# Sequential mutation of a helical minibinder against a Lysobacter cyclase

The target is a cyclase from Lysobacter sp., of which the chain used here may be a single domain.

Target sequence: MHNEYIQVRYRVRDYARWRAVFDDDTVHQRKADVFVRHVLHDEKDPNQITLIAQIKNRAGPVSLSRRKNLDELIEKAGVLRDTVRYRWLGER

Starting binder, the first reference: MSEEEKKRAKLSFIVAQISFVSERLERVSKKINDPEFHKKLSKLLKKVSELRATKGKKFSKKELDEIFATMEELFKFADKNS

Predicted structure:
């Protein structure tokens, strides 16, 4: 059983559009044992997104990355692909 | 955004995903003793190194999916044996 955290950061074209797509996708993330615990944005730029996700299945993020509709989902959400950054986070 | 810019952005995104996942897989491997696991991981990491050096440009969609599939397989193995 694993309890690891990641930070995902990226820029979106429009927060409200992104948020609607993101909220609709939550069921699929939960099924992959990926649990977004915080949805944050920069105080001065709401289109700069920071997510803190808890991962209980290390294959889960890989499974989500392999989805055939991922490309369409990213386009629909307006995520700027070359701004996407990932970091593994430690917990004390 | 031009088609070339879209392709470059997609490759950048895929390379970032693979790099991120392989970093964790290497760390997890330190606790795995299975020789077949390490053989597969070594082959995977050579592909990841080439992927990063070429910025994904010489990889087909099928080859990229095979990299993801191998990473998923290795994580499933590691989770059962950790």

Every structure and every binding outcome described below was computed by a structure prediction model, and none was measured in the laboratory.

1. The first mutant carried two mutations, phenylalanine 13 to tryptophan and aspartate 79 to asparagine. In the reference, binder Phe13, on the first helix, packed against target Ile74, Arg81 and Val84. Binder Asp79, near the end of the third helix, formed a salt bridge with target Arg58 and a side-chain hydrogen bond to that residue's backbone. The mutant was predicted to bind far more weakly, and the model could not place it on the target with confidence, so no new contacts can be described. The bulkier tryptophan may have fitted poorly, and asparagine lacks the charge that paired with Arg58, but the two effects cannot be separated here. The starting design remained the reference.

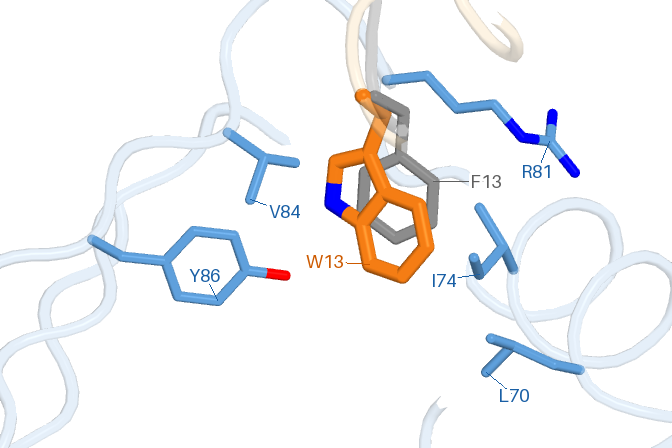
Phenylalanine 13 to tryptophan, laid onto the earlier design's pose near target Ile74, Arg81 and Val84, with the old side chain gray, the new one orange and the target's residues blue. The close-ups each come from a single predicted structure, whose polar contacts are dashed; the description keeps to bonds found in a majority of the models.

2. The next mutant had a single mutation, glutamate 72 to glutamine, on the third helix. Glu72 of the binder packed on target Val62, hydrogen-bonded to Ser63 and formed a salt bridge with Arg66, all on one helical stretch of the target. The predicted effect was strongly negative, and again the model gave no trustworthy placement. Glutamine is almost the same size as glutamate but carries no charge, so the likeliest reason is the loss of the ionic partner for Arg66. The reference was unchanged.

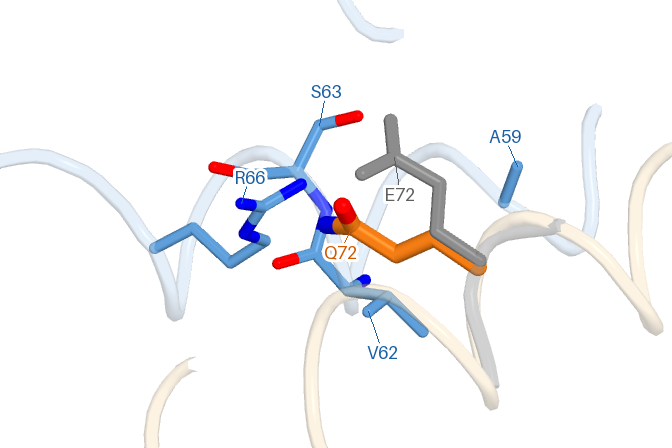
Glutamate 72 to glutamine, laid onto the earlier design's pose near target Val62, Ser63 and Arg66.

3. Glutamine 17 to phenylalanine was the next mutation, in the middle of the first helix. Gln17 of the binder had hydrogen-bonded to target Ser65 and packed against Tyr86, which lies on a neighboring strand. This mutant came out ahead in the prediction and became the new reference. The modelled Phe17 gave up the hydrogen bond but packed on Pro61, Val62, Ser65 and Tyr86. Elsewhere, binder Met71 gained contact with Val62, while binder Asp65 lost its salt bridge with Arg66 and binder Phe68 its contact with Ser65. The gain probably reflects the larger nonpolar surface that an aromatic ring offers to proline, valine and tyrosine.

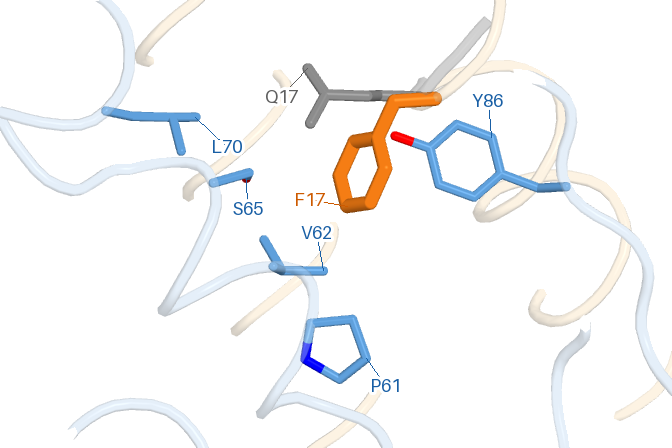
Glutamine 17 to phenylalanine, beside target Pro61, Val62, Ser65 and Tyr86.

4. Two third-helix residues were then changed together: phenylalanine 75 to glutamine and aspartate 79 to tyrosine. Binder Phe75 packed on target Arg58, Ala59 and Val62. Binder Asp79 held Arg58 through a salt bridge and a hydrogen bond to its backbone, and it also packed on and hydrogen-bonded to target His2. The modelled interface deteriorated badly, to the point where no reliable pose emerged. Glutamine is a poorer match than phenylalanine for a nonpolar patch, and tyrosine cannot replace the negative charge facing Arg58. Either change could have been responsible, or both. The Phe17 design stayed as the reference.

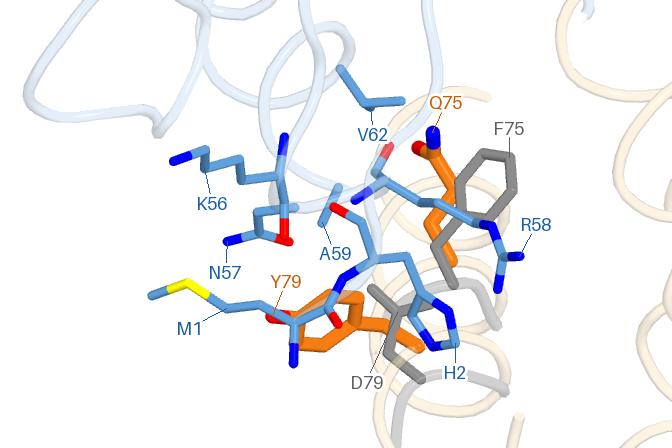
Phenylalanine 75 to glutamine and aspartate 79 to tyrosine, laid onto the earlier design's pose near target His2, Arg58, Ala59 and Val62.

5. The following mutant combined phenylalanine 13 to glutamine with arginine 24 to glycine, both on the first helix. Phe13 of the binder packed on target Ile74, Arg81 and Val84. Arg24 of the binder packed on target Glu4 and Trp88 and formed a salt bridge with Glu4. The mutant was predicted to bind more tightly, and it replaced the reference. Gln13 now hydrogen-bonded to Arg81 and still packed on Arg81 and Val84, whereas Gly24 had only marginal contact with Trp88. Binder Phe75 gained contact with Trp88, and binder Asp79 lost its hydrogen bond to His2. The new polar contact with Arg81 may have helped, but the contacts do not explain why losing the salt bridge to Glu4 was affordable, and the pair was not tested separately.

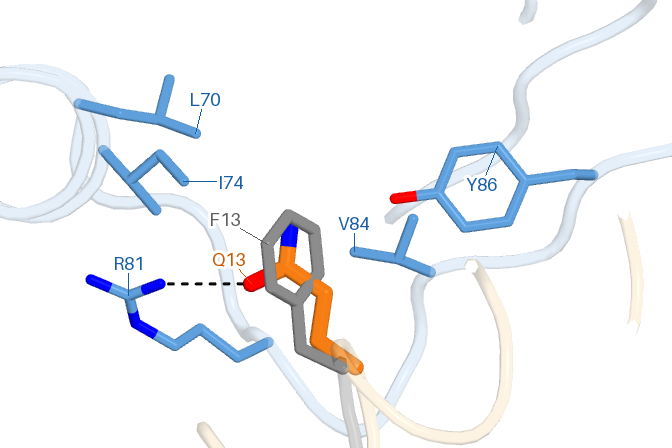
Phenylalanine 13 to glutamine, beside target Arg81, Val84 and Tyr86.

6. Lysine 10 to arginine, near the start of the first helix, came next. Lys10 of the binder formed a salt bridge with target Asp71 and packed on Arg81. The prediction put this mutant level with the reference, which was kept. Arg10 preserved the salt bridge with Asp71 and packed on both Asp71 and Arg81. Since both side chains are long and positively charged, the simplest reading is that either can serve opposite Asp71.

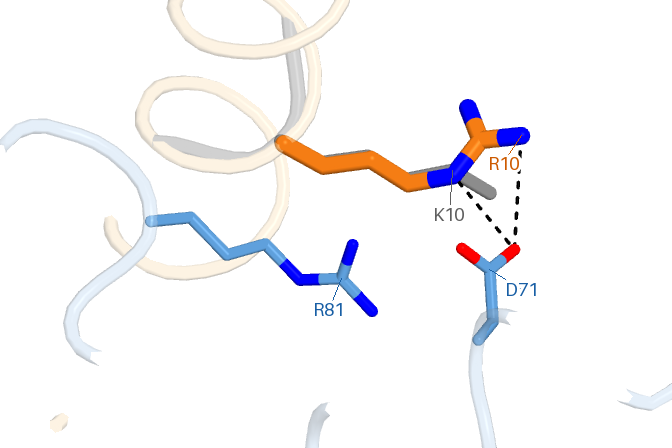
Lysine 10 to arginine, beside target Asp71 and Arg81.

7. Position 13 was revisited with glutamine 13 to valine. In the reference, the binder's Gln13 hydrogen-bonded to target Arg81 and packed on Arg81 and Val84. The mutant came out behind in the prediction, and the reference stood. Val13 kept the packing on Arg81 and Val84 but not the hydrogen bond. Two nearby binder residues also lost contacts, Ser12 with Asp82 and Ala16 with Tyr86. A valine side chain cannot form hydrogen bonds, which probably accounts for at least part of the decline.

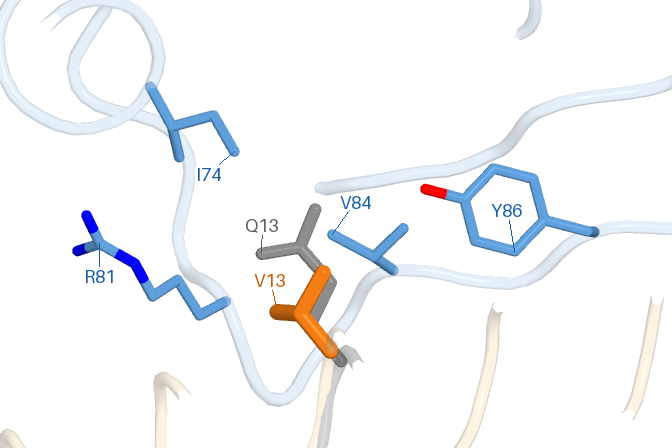
Glutamine 13 to valine, beside target Arg81, Val84 and Tyr86.

8. On the third helix, methionine 71 to arginine was paired with aspartate 79 to asparagine. Binder Met71 packed on target Val62, and binder Asp79 packed on Arg58 while keeping its salt bridge and its hydrogen bond to the backbone there. The predicted effect was negative and large, with no dependable pose for the mutant. Placing a positive charge against nonpolar Val62 is a plausible cause, but the change at 79 came with it, so the blame cannot be assigned from this mutant alone. The reference did not change.

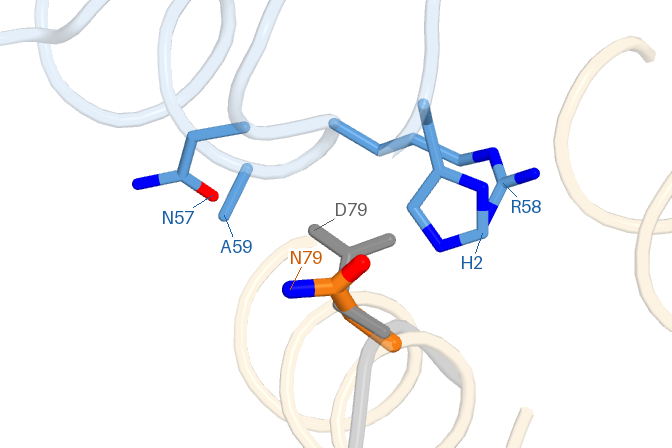
Aspartate 79 to asparagine, laid onto the earlier design's pose near target Asn57, Arg58 and Ala59.

9. Two adjacent residues of the first helix were mutated next, phenylalanine 20 to threonine and valine 21 to methionine. Binder Phe20 packed across the target strands on Ile6, Tyr86, Arg87 and Trp88, and its backbone hydrogen-bonded to Trp88. Binder Val21 packed on Val62. The modelled interface improved, and this design became the reference. Thr20 kept the backbone hydrogen bond to Trp88 and packed on Tyr86 and Trp88, and its side chain added a hydrogen bond to the backbone of Tyr86. Met21 reached both Val62 and Trp88. Binder Gln13 gained a hydrogen bond to Tyr86, while binder Phe75 lost contact with Trp88. Threonine's polar group and methionine's longer nonpolar chain could each have contributed; their shares are unknown.

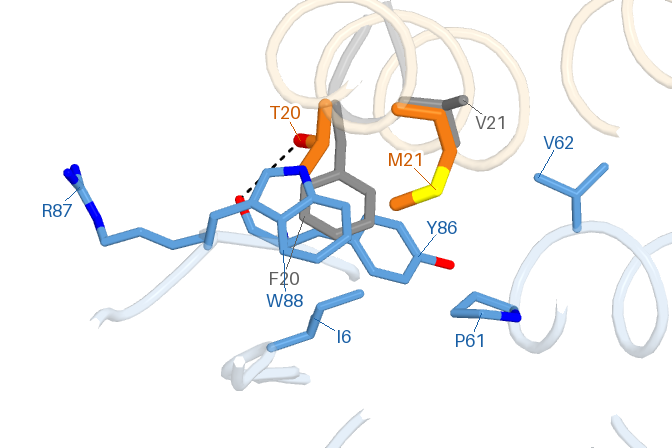
Phenylalanine 20 to threonine and valine 21 to methionine, beside target Val62, Tyr86 and Trp88.

10. Aspartate 79 to asparagine was now tried alone. The binder's Asp79 still packed on target Arg58, with the salt bridge and the hydrogen bond to its backbone. The mutant was predicted to bind about as well as the reference, which was retained. Asn79 hydrogen-bonded to target Asn57 instead. Binder Ala9 gained contact with Arg81, and binder Lys76 lost contact with Ala59. The new hydrogen bond may have offset the missing salt bridge. In this reference, then, the mutation was tolerated, which makes it a less likely sole cause of the earlier failures that included it, although those arose in different references.

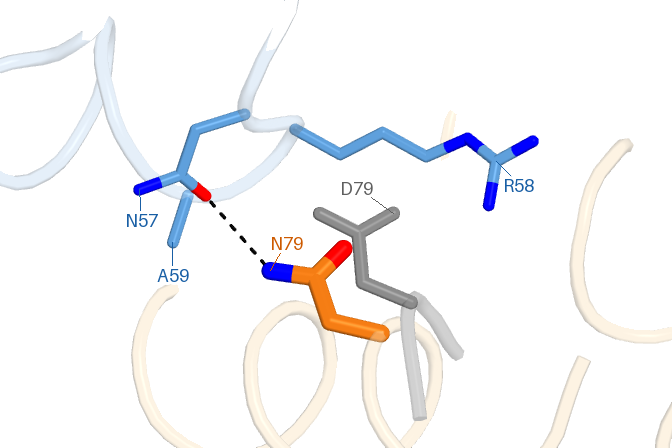
Aspartate 79 to asparagine, beside target Asn57, Arg58 and Ala59.

11. The same mutation, aspartate 79 to asparagine, was then joined by alanine 9 to lysine at the start of the first helix. Ala9 of the binder packed on target Asp82, and Asp79 made the Arg58 contacts already described. Once more the prediction showed no clear difference, and the reference was kept. Lys9 packed on Asp82, though no salt bridge appeared, and Asn79 again hydrogen-bonded to Asn57. Binder Phe68 gained contact with Ser65, and Lys76 lost Ala59. Lysine's opposite charge suits Asp82 in principle, but no benefit was visible.

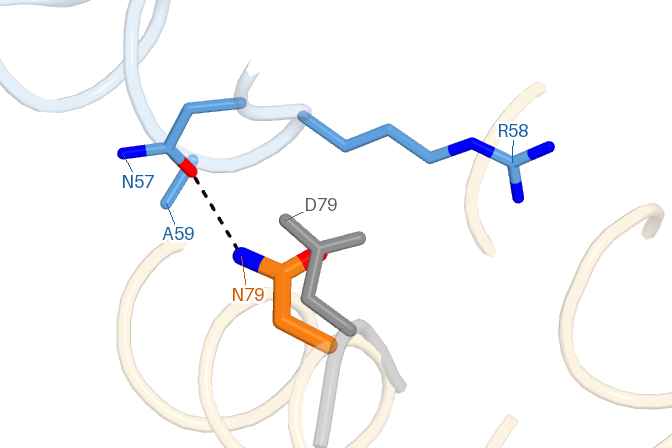
Aspartate 79 to asparagine, in the mutant that also carried lysine 9, beside target Asn57, Arg58 and Ala59.

12. Alanine 9 to lysine returned, this time with glutamate 50 to lysine on the second helix. Binder Ala9 packed on target Asp82; binder Glu50 had no lasting contact with the target. Predicted binding was essentially unchanged, and so was the reference. Lys9 packed on Asp82 as before, and Lys50 remained away from the interface, which probably explains why reversing its charge mattered little.

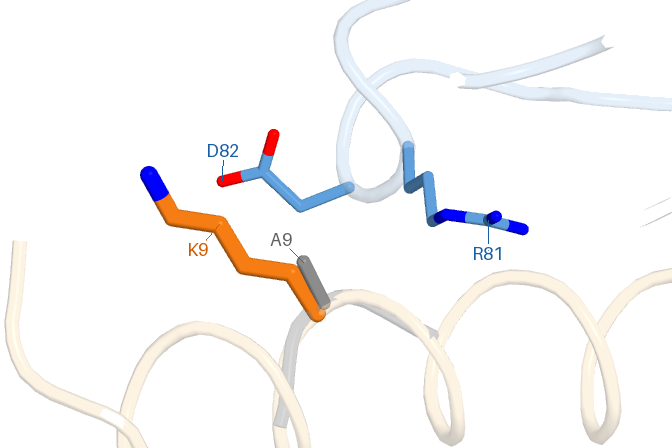
Alanine 9 to lysine, beside target Arg81 and Asp82.

13. The next pair, both on the first helix, was lysine 10 to aspartate and arginine 27 to valine. Binder Lys10 packed on target Asp71 and Arg81 and formed a salt bridge with Asp71, while binder Arg27 packed on Trp88. This mutant was predicted to bind more weakly, leaving the reference in place. Asp10 formed a salt bridge with Arg81 but sat close to Asp71, which has the same charge, and Val27 made no steady contact. Repulsion from Asp71 and the lost packing on Trp88 are both reasonable causes, and they were not separated.

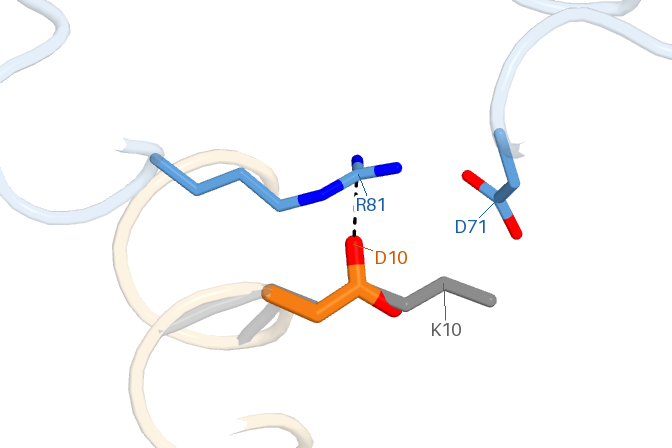
Lysine 10 to aspartate, beside target Asp71 and Arg81.

14. Lysine 7 to arginine and threonine 54 to serine followed, on the first and second helices. Neither binder residue had a steady contact with the target. The mutant matched the reference in the prediction, and the reference was kept. Arg7 and Ser54 also stayed clear of the target. Both are conservative changes away from the interface, so a neutral result is unsurprising.

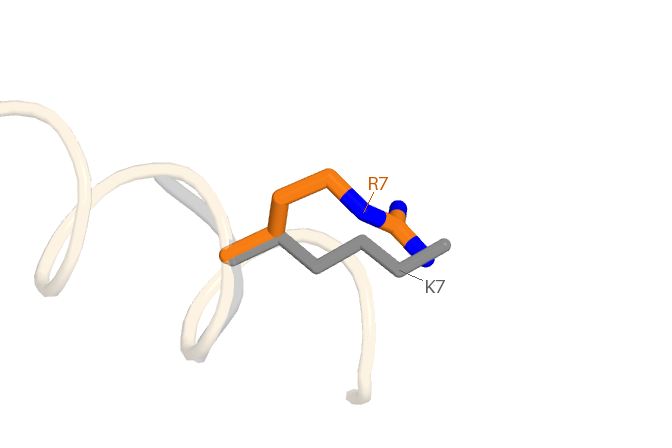
Lysine 7 to arginine, where no target residue is close enough to be drawn.

15. Glutamine 13 to phenylalanine and threonine 20 to phenylalanine restored the starting residues at both positions. Binder Gln13 hydrogen-bonded to target Arg81 and Tyr86 and packed on Arg81 and Val84. Binder Thr20 packed on Tyr86 and Trp88, with a side-chain hydrogen bond to the backbone of Tyr86 and a backbone one to Trp88. The modelled interface deteriorated, and the reference was not replaced. Phe13 packed on Ile74, Arg81 and Val84, and Phe20 on Ile6, Tyr86, Arg87 and Trp88, keeping the backbone hydrogen bond. Binder Met21 gained Pro61, but Ala9, Lys10 and Ala16 lost contacts with Asp82, Asp71 and Tyr86 respectively. The extra aromatic packing apparently did not repay the lost side-chain hydrogen bonds, though the pair leaves each position's share open.

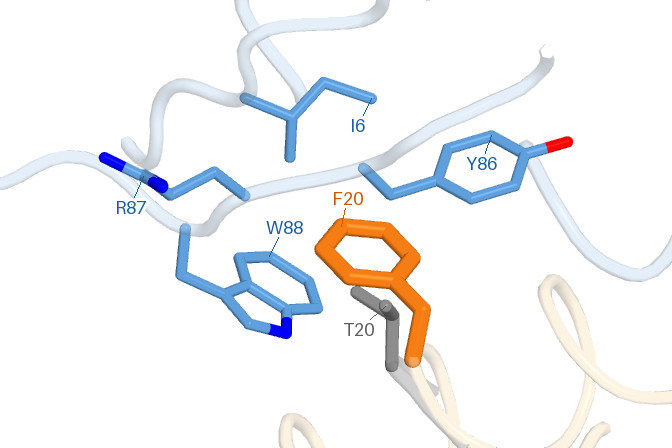
Threonine 20 to phenylalanine, beside target Ile6, Tyr86, Arg87 and Trp88.

16. Another mutant combined isoleucine 14 to glutamine, on the first helix, with phenylalanine 68 to leucine, on the third. Binder Ile14 had no steady contact with the target, and binder Phe68 packed on Val62 and Arg66. The prediction separated mutant and reference by no meaningful margin, so the reference remained. Gln14 stayed out of contact, and Leu68 packed on the same target residues as Phe68. Leucine is also nonpolar and bulky, which may be enough at this site.

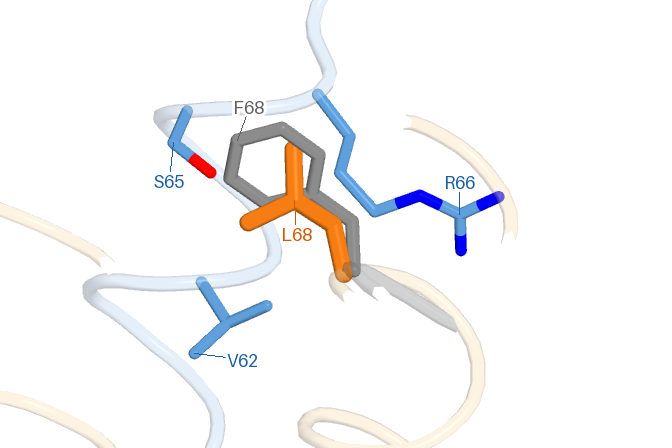
Phenylalanine 68 to leucine, beside target Val62, Ser65 and Arg66.

The best design overall was the reference established by the threonine 20 and methionine 21 mutant. It combines Gln13, Phe17, Thr20, Met21 and Gly24, and is predicted to bind far more tightly than the starting design.

Final binder: MSEEEKKRAKLSQIVAFISTMSEGLERVSKKINDPEFHKKLSKLLKKVSELRATKGKKFSKKELDEIFATMEELFKFADKNS

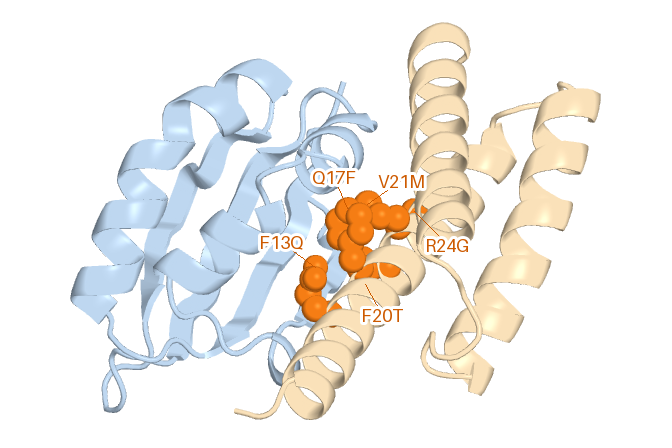
The whole final complex, with the target pale blue, the binder pale orange and the side chains that differ from the start shown as orange spheres.

What the predictions favor for this target is a binder whose first and third helices carry the interface, with nonpolar packing at the center and matched charges around it. Position 17 favors a phenylalanine against Pro61, Val62 and Tyr86. Position 72 calls for glutamate, facing Ser63 and Arg66; merely neutralizing it was severely damaging. Position 13 favors glutamine, which can hydrogen-bond to Arg81 and Tyr86, over valine, and probably over phenylalanine. At positions 20 and 21, threonine and methionine did well as a pair. Position 10 should be positive, as lysine or arginine, opposite Asp71; aspartate there is best avoided, though it was tested only alongside the loss of Arg27.

Other positions are more forgiving or less certain. Position 68 accepts phenylalanine or leucine, position 9 alanine or lysine, and position 79 aspartate or, in the final design, asparagine. Nonpolar side chains at 71 and 75 look worth keeping beside Val62, since mutants with arginine or glutamine there failed, but each carried a second change. Glycine at 24 was accepted together with Gln13, so its own value is unknown. Changes at positions 7, 14, 50 and 54, away from the target, brought no predicted gain.